User: The target is a DUF3617 family protein from Oxalobacteraceae.

Target sequence: MKHTFIALPFIAAFTALAHGASAWEWILRPADMKYVIYGGELGDPYTPTSHDVHAAFYIRGQAAKEMFKAMGPDKKSECFIEKDGRIREKEHVTCRFRPSQGYECDFGFDLTTGKSIGGSIC

Starting minibinder: SLEALLKRLFELTKKQGIIEEFEKVYEEYKREGLSGLELIKEFRKTVIKSGLPTEDQQPILNVLKRMERAVEAEERRQ

Co-folded model of the target and the binder:
Amino acid sequence: MKHTFIALPFIAAFTALAHGASAWEWILRPADMKYVIYGGELGDPYTPTSHDVHAAFYIRGQAAKEMFKAMGPDKKSECFIEKDGRIREKEHVTCRFRPSQGYECDFGFDLTTGKSIGGSIC
Amino acid sequence: SLEALLKRLFELTKKQGIIEEFEKVYEEYKREGLSGLELIKEFRKTVIKSGLPTEDQQPILNVLKRMERAVEAEERRQ
């Protein structure tokens, strides 16, 4: 009689772990994104050439929200003034929350080298 | 030219619906005699505080950066 009770808790715990555990999956999702290809620099862009070409990307919606959540903690920035707004940054990736607008992220690259360079200026 | 950049700035702010705040800043600049760099600094603050998405701020900030460079270049010639 006593040995039966031990088996029941073990089976229930195993079933709960298998049933309640959700493995991460590689699932591609559509994203709300805009981009620009430019020469020069963000503060003074001009026509790109084969030797002077960059990209900036501006992503919104669920993708930006998930990126923001991954990039903690919050920081202060003189380049972001928004009541109840929040900003997070990792090197050249910047994500922001505006209560009236939702989440946004920006990033960019030098396309001649692949180097990360950011997507916005202040 | 600086005048052309200023015209472009006001066109962009009108497109984004924030021209009234820029007009207030410009009138204060004229009344109080702010320097060109002080004016540009106040315009930049206006953009940053506007609540516009960052992607919509960039064209305006680009013009402001060009204006800043033009003013700085003129000051170096003195």

Model: Every structure and outcome here comes from computer prediction rather than laboratory measurement.

User: Round 1 makes K49R and P53W in the binder. What happens?

Model: Predicted binding is improved, and this design becomes the reference. In helix 3, R49 rests on the target's I81 as K49 did. In the following loop, P53 lay against only the target's Q101, whereas W53 hydrogen-bonds to it and spreads over R60, G102 and E104 too. The broad ring probably explains the gain, though the two changes are not separated.

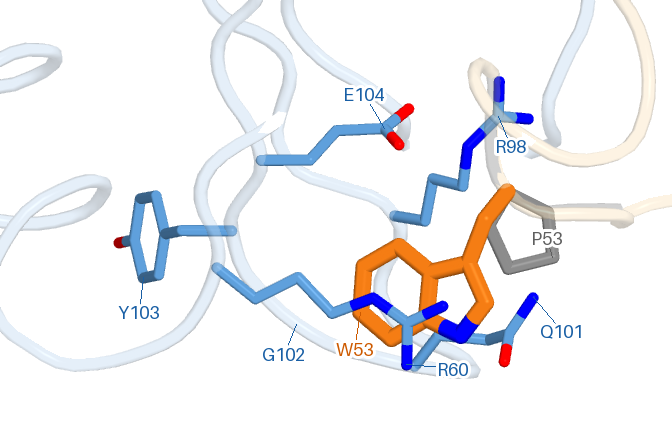
P53W near the target's R60, Q101, G102 and E104, with the old side chain gray, the new one orange and target residues blue. Here and below, any dashes link polar atoms that lie close in one sampled model; the discussion ignores those that don't recur across predictions.

User: What does D56T do in round 2?

Model: It is predicted to bind far worse, so D56 stays. Both side chains, in helix 4, only graze the target's R60, and hydrogen bonds from binder T54 to target R98 and binder N62 to target G43 disappear. Losing a negative charge near an arginine may matter, but so light a contact hardly explains the size of the drop.

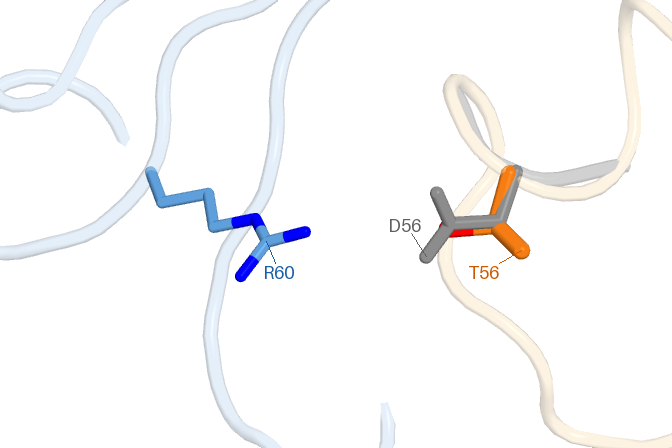
D56T beside the target's R60.

User: Round 3 pairs E55V with Q57M, both in helix 4.

Model: The pair ranks far worse and is dropped. E55 formed salt bridges with the target's K34 and R60 and lay against Y58, while Q57 only brushed R98. The variant has no reliable placement on the target, so its contacts are unknown. Valine's lack of charge is the likelier cause.

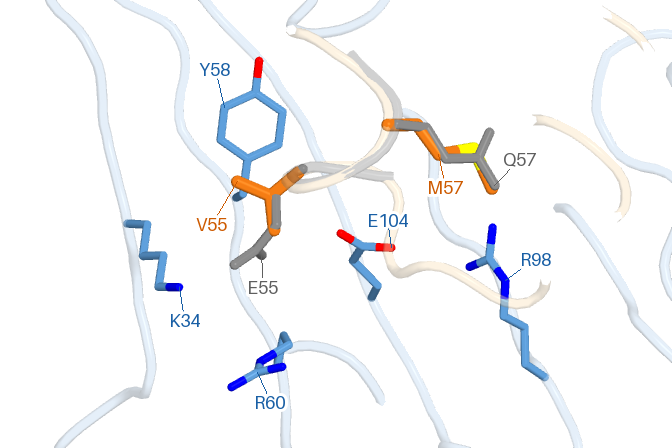
E55V and Q57M with the target's K34, Y58, R60 and R98.

User: How do I48Y, Q58V and L61D fare in round 4?

Model: Together they are predicted to impair binding, and the reference stands. In helix 3, I48 touched the target's C79, F80, I81 and C122, but Y48 keeps only I81. In helix 4, V58 sits against target L42 and S120 without glutamine's hydrogen bond to the I121 backbone, and D61 presses a charge against that nonpolar residue. The binder shifts, and new salt bridges to target E41 and D44 apparently fail to compensate.

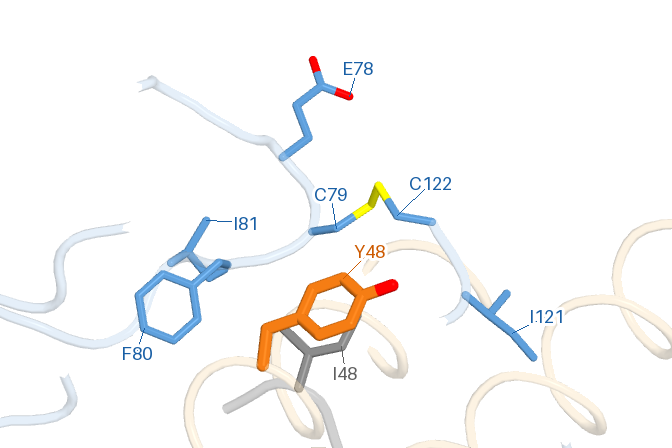
I48Y with the target's C79, F80, I81 and C122.

User: And I48V with E55L in round 5?

Model: Predicted binding is sharply reduced, so neither is kept. No trustworthy bound arrangement emerges. Valine offers less surface to the target's C79 to I81 stretch, and leucine cannot form salt bridges with K34 and R60. Either could contribute.

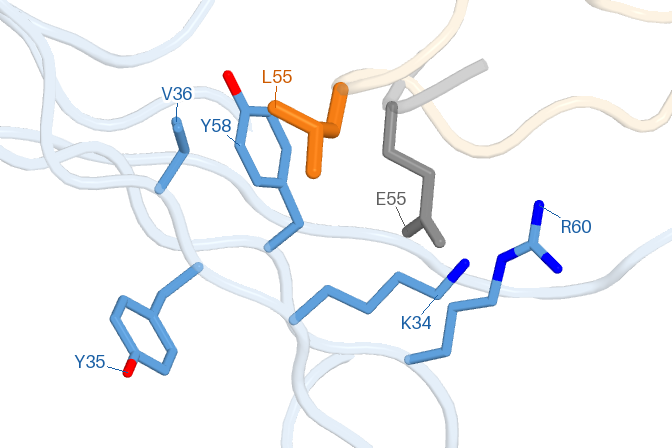
E55L with the target's K34, Y58 and R60.

User: Round 6 tries N62F.

Model: This is predicted to bind better and becomes the reference. In helix 4, N62 hydrogen-bonded to the backbone of the target's G43 and touched P45. F62 gives up the bond but covers L42, G43, P45 and I121, and binder L61 also settles onto I121. This largely nonpolar patch seems to suit a ring better than a small amide.

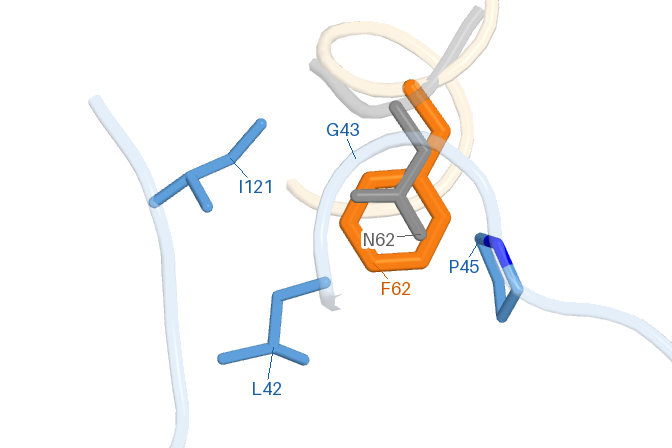
N62F with the target's L42, G43, P45 and I121.

User: What about I48V, T54H and E55T in round 7?

Model: The trio ranks far worse and is discarded. V48 keeps the target's I81 but loses C79. At the start of helix 4, T54 hydrogen-bonded to target R96, R98 and E104. The histidine side chain bonds to R96 and S120 instead, though the backbone link to E104 survives. T55 replaces the salt bridges to K34 and R60 with hydrogen bonds to R60 and E104. The blame cannot be divided among them.

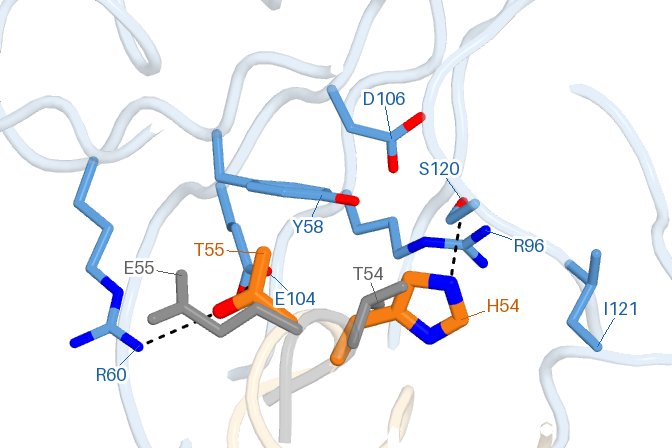
T54H and E55T with the target's R60, R96, E104 and S120.

User: Round 8 combines T54E and Q58A.

Model: They are predicted to impair binding severely, and the reference holds. The prediction finds no convincing way to seat this binder. Plausibly, glutamate is too long for threonine's niche and is repelled by the target's E104, while alanine cannot make Q58's hydrogen bond to the target's I121 backbone.

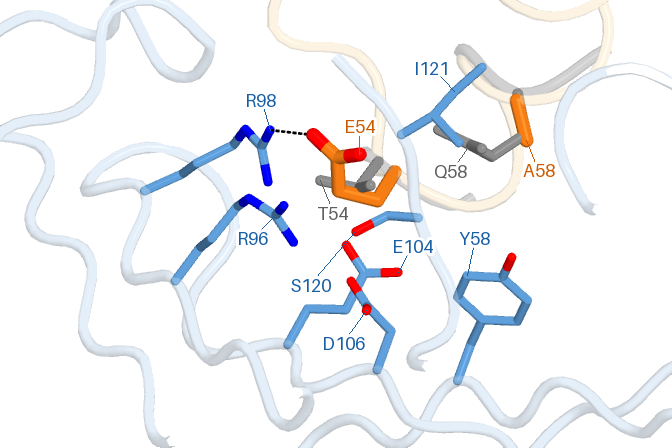
T54E and Q58A with the target's R96, R98, E104 and I121.

User: What comes of T13V in round 9?

Model: Predicted binding is essentially unchanged, and T13 is retained. This position is in helix 1, where neither side chain makes lasting contact with the target.

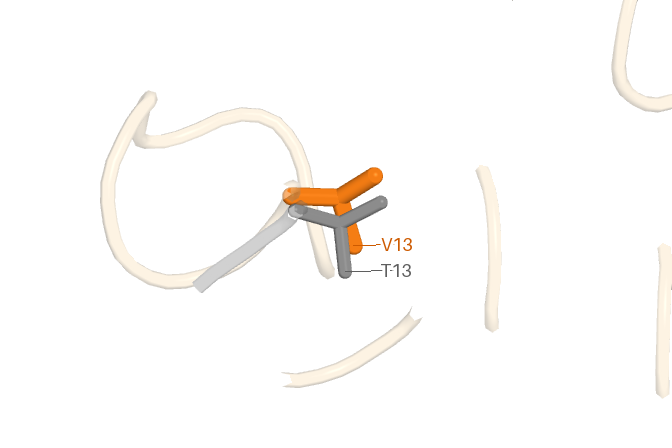
T13V, with no target residue close enough to be drawn.

User: Round 10 brings K41R, I48W and R66K.

Model: The set is predicted to improve binding, giving a new reference. In helix 3, R41 forms a salt bridge with the target's E78, where K41 had no stable contact. W48 keeps isoleucine's contacts with C79 and I81, adds E78 and C122, and hydrogen-bonds to the C122 backbone. In helix 4, K66 still touches target D44 but loses arginine's salt bridge to it and hydrogen bond to P45. The helix 3 gains probably outweigh that loss, though no change is isolated.

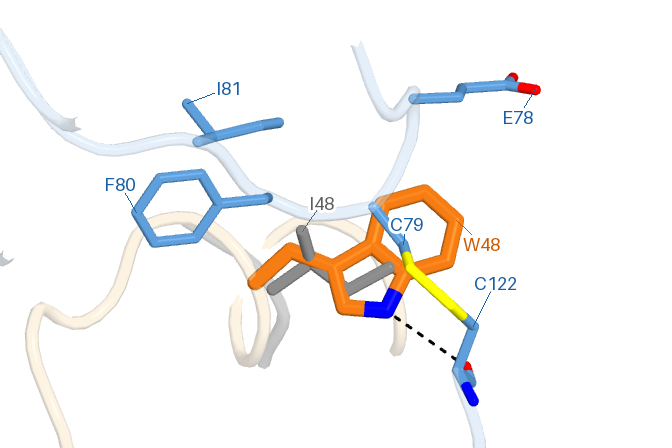
I48W with the target's E78, C79, I81 and C122.

User: How does round 11 go, with Q57A, K65A and K66E?

Model: It ranks worse, so all three helix 4 changes are dropped. A57 loses a faint contact with the target's R98, A65 only skims the G43 that lysine rested on, and E66 leaves D44, perhaps repelled by its like charge. Binder W48 and T54 also lose hydrogen bonds to target C122 and R98.

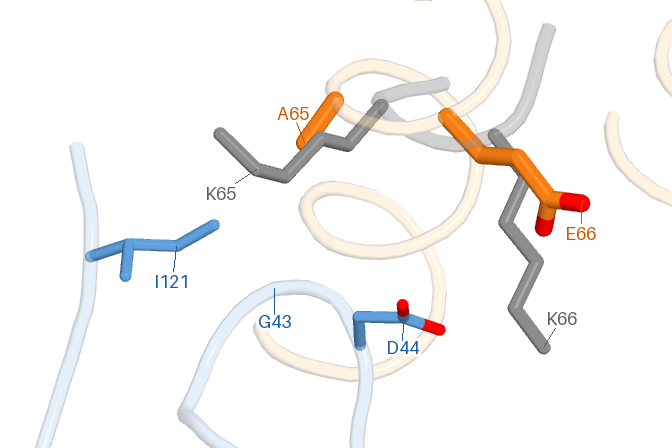
K65A and K66E with the target's G43, D44 and I121.

User: Round 12 tests R41E and D56N.

Model: Predicted binding is reduced, and the reference stays. E41 loses arginine's salt bridge to the target's E78. In this reference D56 forms a salt bridge with target R60, which neutral N56 scarcely reaches. The hydrogen bonds lost in round 11 vanish here too. Both changes remove a charge pairing, so either may be responsible.

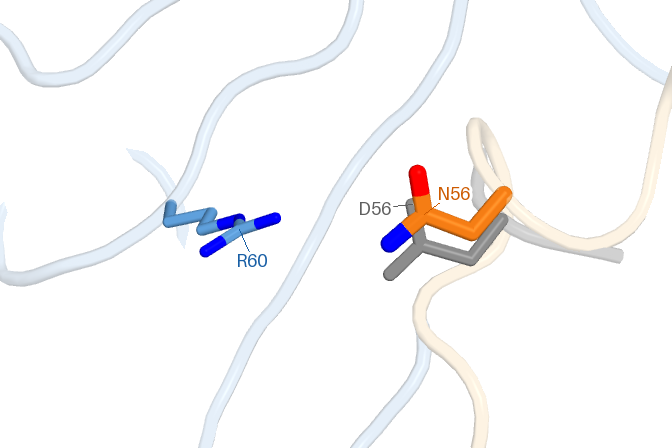
D56N beside the target's R60.

User: What about W53P and F62N in round 13?

Model: This design is predicted to bind far worse and is set aside. Both changes restore starting residues. P53 holds none of tryptophan's contacts around the target's Q101. N62 hydrogen-bonds to target E41 and the L42 backbone but leaves P45 and I121. Several contacts elsewhere also go. The result fits rounds 1 and 6, suggesting that the rings' coverage is worth more than these polar bonds.

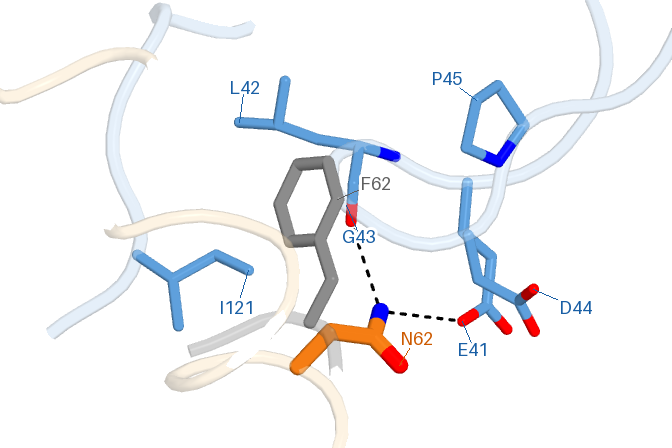
F62N with the target's E41, L42, P45 and I121.

User: Round 14 makes E55T alone.

Model: It is predicted to impair binding, so E55 remains. T55 still lies against the target's Y58 and hydrogen-bonds to R60, but the salt bridges to K34 and R60 are gone, as is binder D56's bridge to R60. With the poor showing of valine and leucine in combinations, this points to a need for negative charge here.

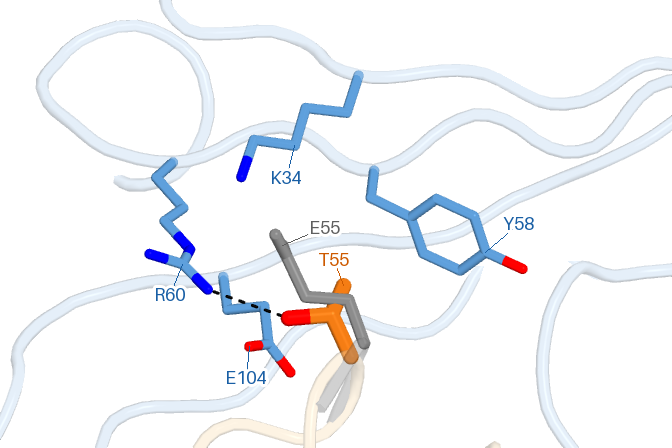
E55T with the target's K34, Y58 and R60.

User: And R49L with D56L in round 15?

Model: The pair ranks worse and is not carried forward. L49 rests on the target's I81 just as arginine did, but L56 loses the salt bridge to R60. Binder E55 also loses its bridge to target K34 and sits near the like-charged E104. Position 56 is the likelier cause, since threonine and asparagine there also accompany drops.

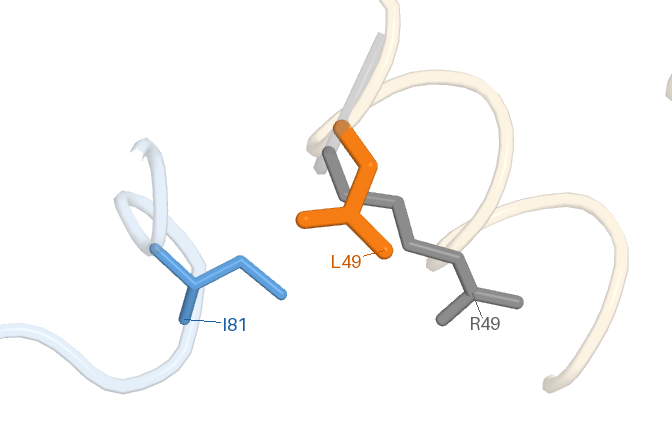
R49L beside the target's I81.

User: Round 16 tries R44M and Q58W.

Model: Predicted binding is greatly reduced, and neither is adopted. The variant has no dependable docked position. In the reference, R44 in helix 3 and Q58 in helix 4 hydrogen-bond to the backbone of the target's C122 and I121, respectively. Methionine cannot donate such a bond and tryptophan may be too bulky, but their effects are not separated.

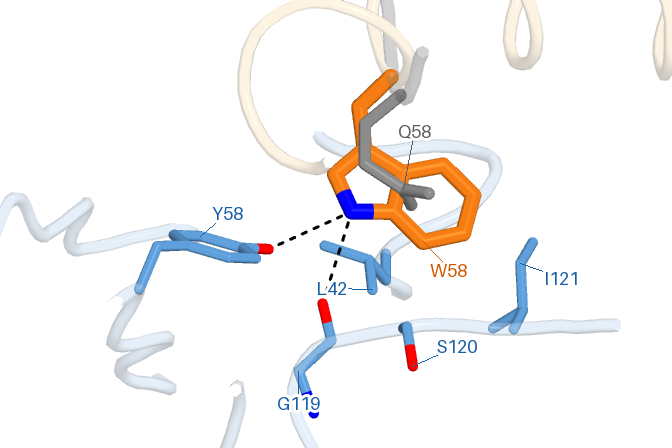
Q58W with the target's L42, Y58, S120 and I121.

User: Which design is best overall, and what does this target want?

Model: The round 10 design, which is predicted to bind far better than the start. It carries K41R, I48W, K49R, P53W, N62F and R66K, and its modelled interface is confident.

Final sequence: SLEALLKRLFELTKKQGIIEEFEKVYEEYKREGLSGLELIREFRKTVWRSGLWTEDQQPILFVLKKMERAVEAEERRQ

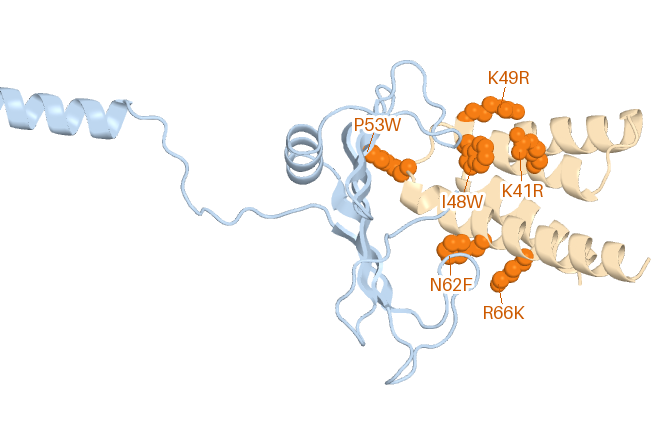
The final complex, with the target pale blue, the binder pale orange and side chains that differ from the start as orange spheres.

The predictions favor large aromatic side chains at three binder positions: W48 by the target's C79, I81 and C122, W53 across R60 and Q101 to E104, and F62 over L42, G43, P45 and I121. F62 has the most direct support. A ring alone is no guarantee, as the designs with Y48 or W58 rank worse.

Between these, the predictions favor a polar core: a small T54 bonding to the target's R96, R98 and E104, acidic E55 and D56 facing its K34 and R60 patch, and Q58 and R44 bonding to the backbone of its last two residues. At the edges, they lean toward positive side chains, with binder R41 near target E78 and binder K66 and R69 near target D44.

They disfavor removing the charge at binder position 55 or 56. On weaker evidence from combined changes, they also disfavor enlarging T54, replacing Q58, shrinking position 48, and putting acids at 41, 61 or 66.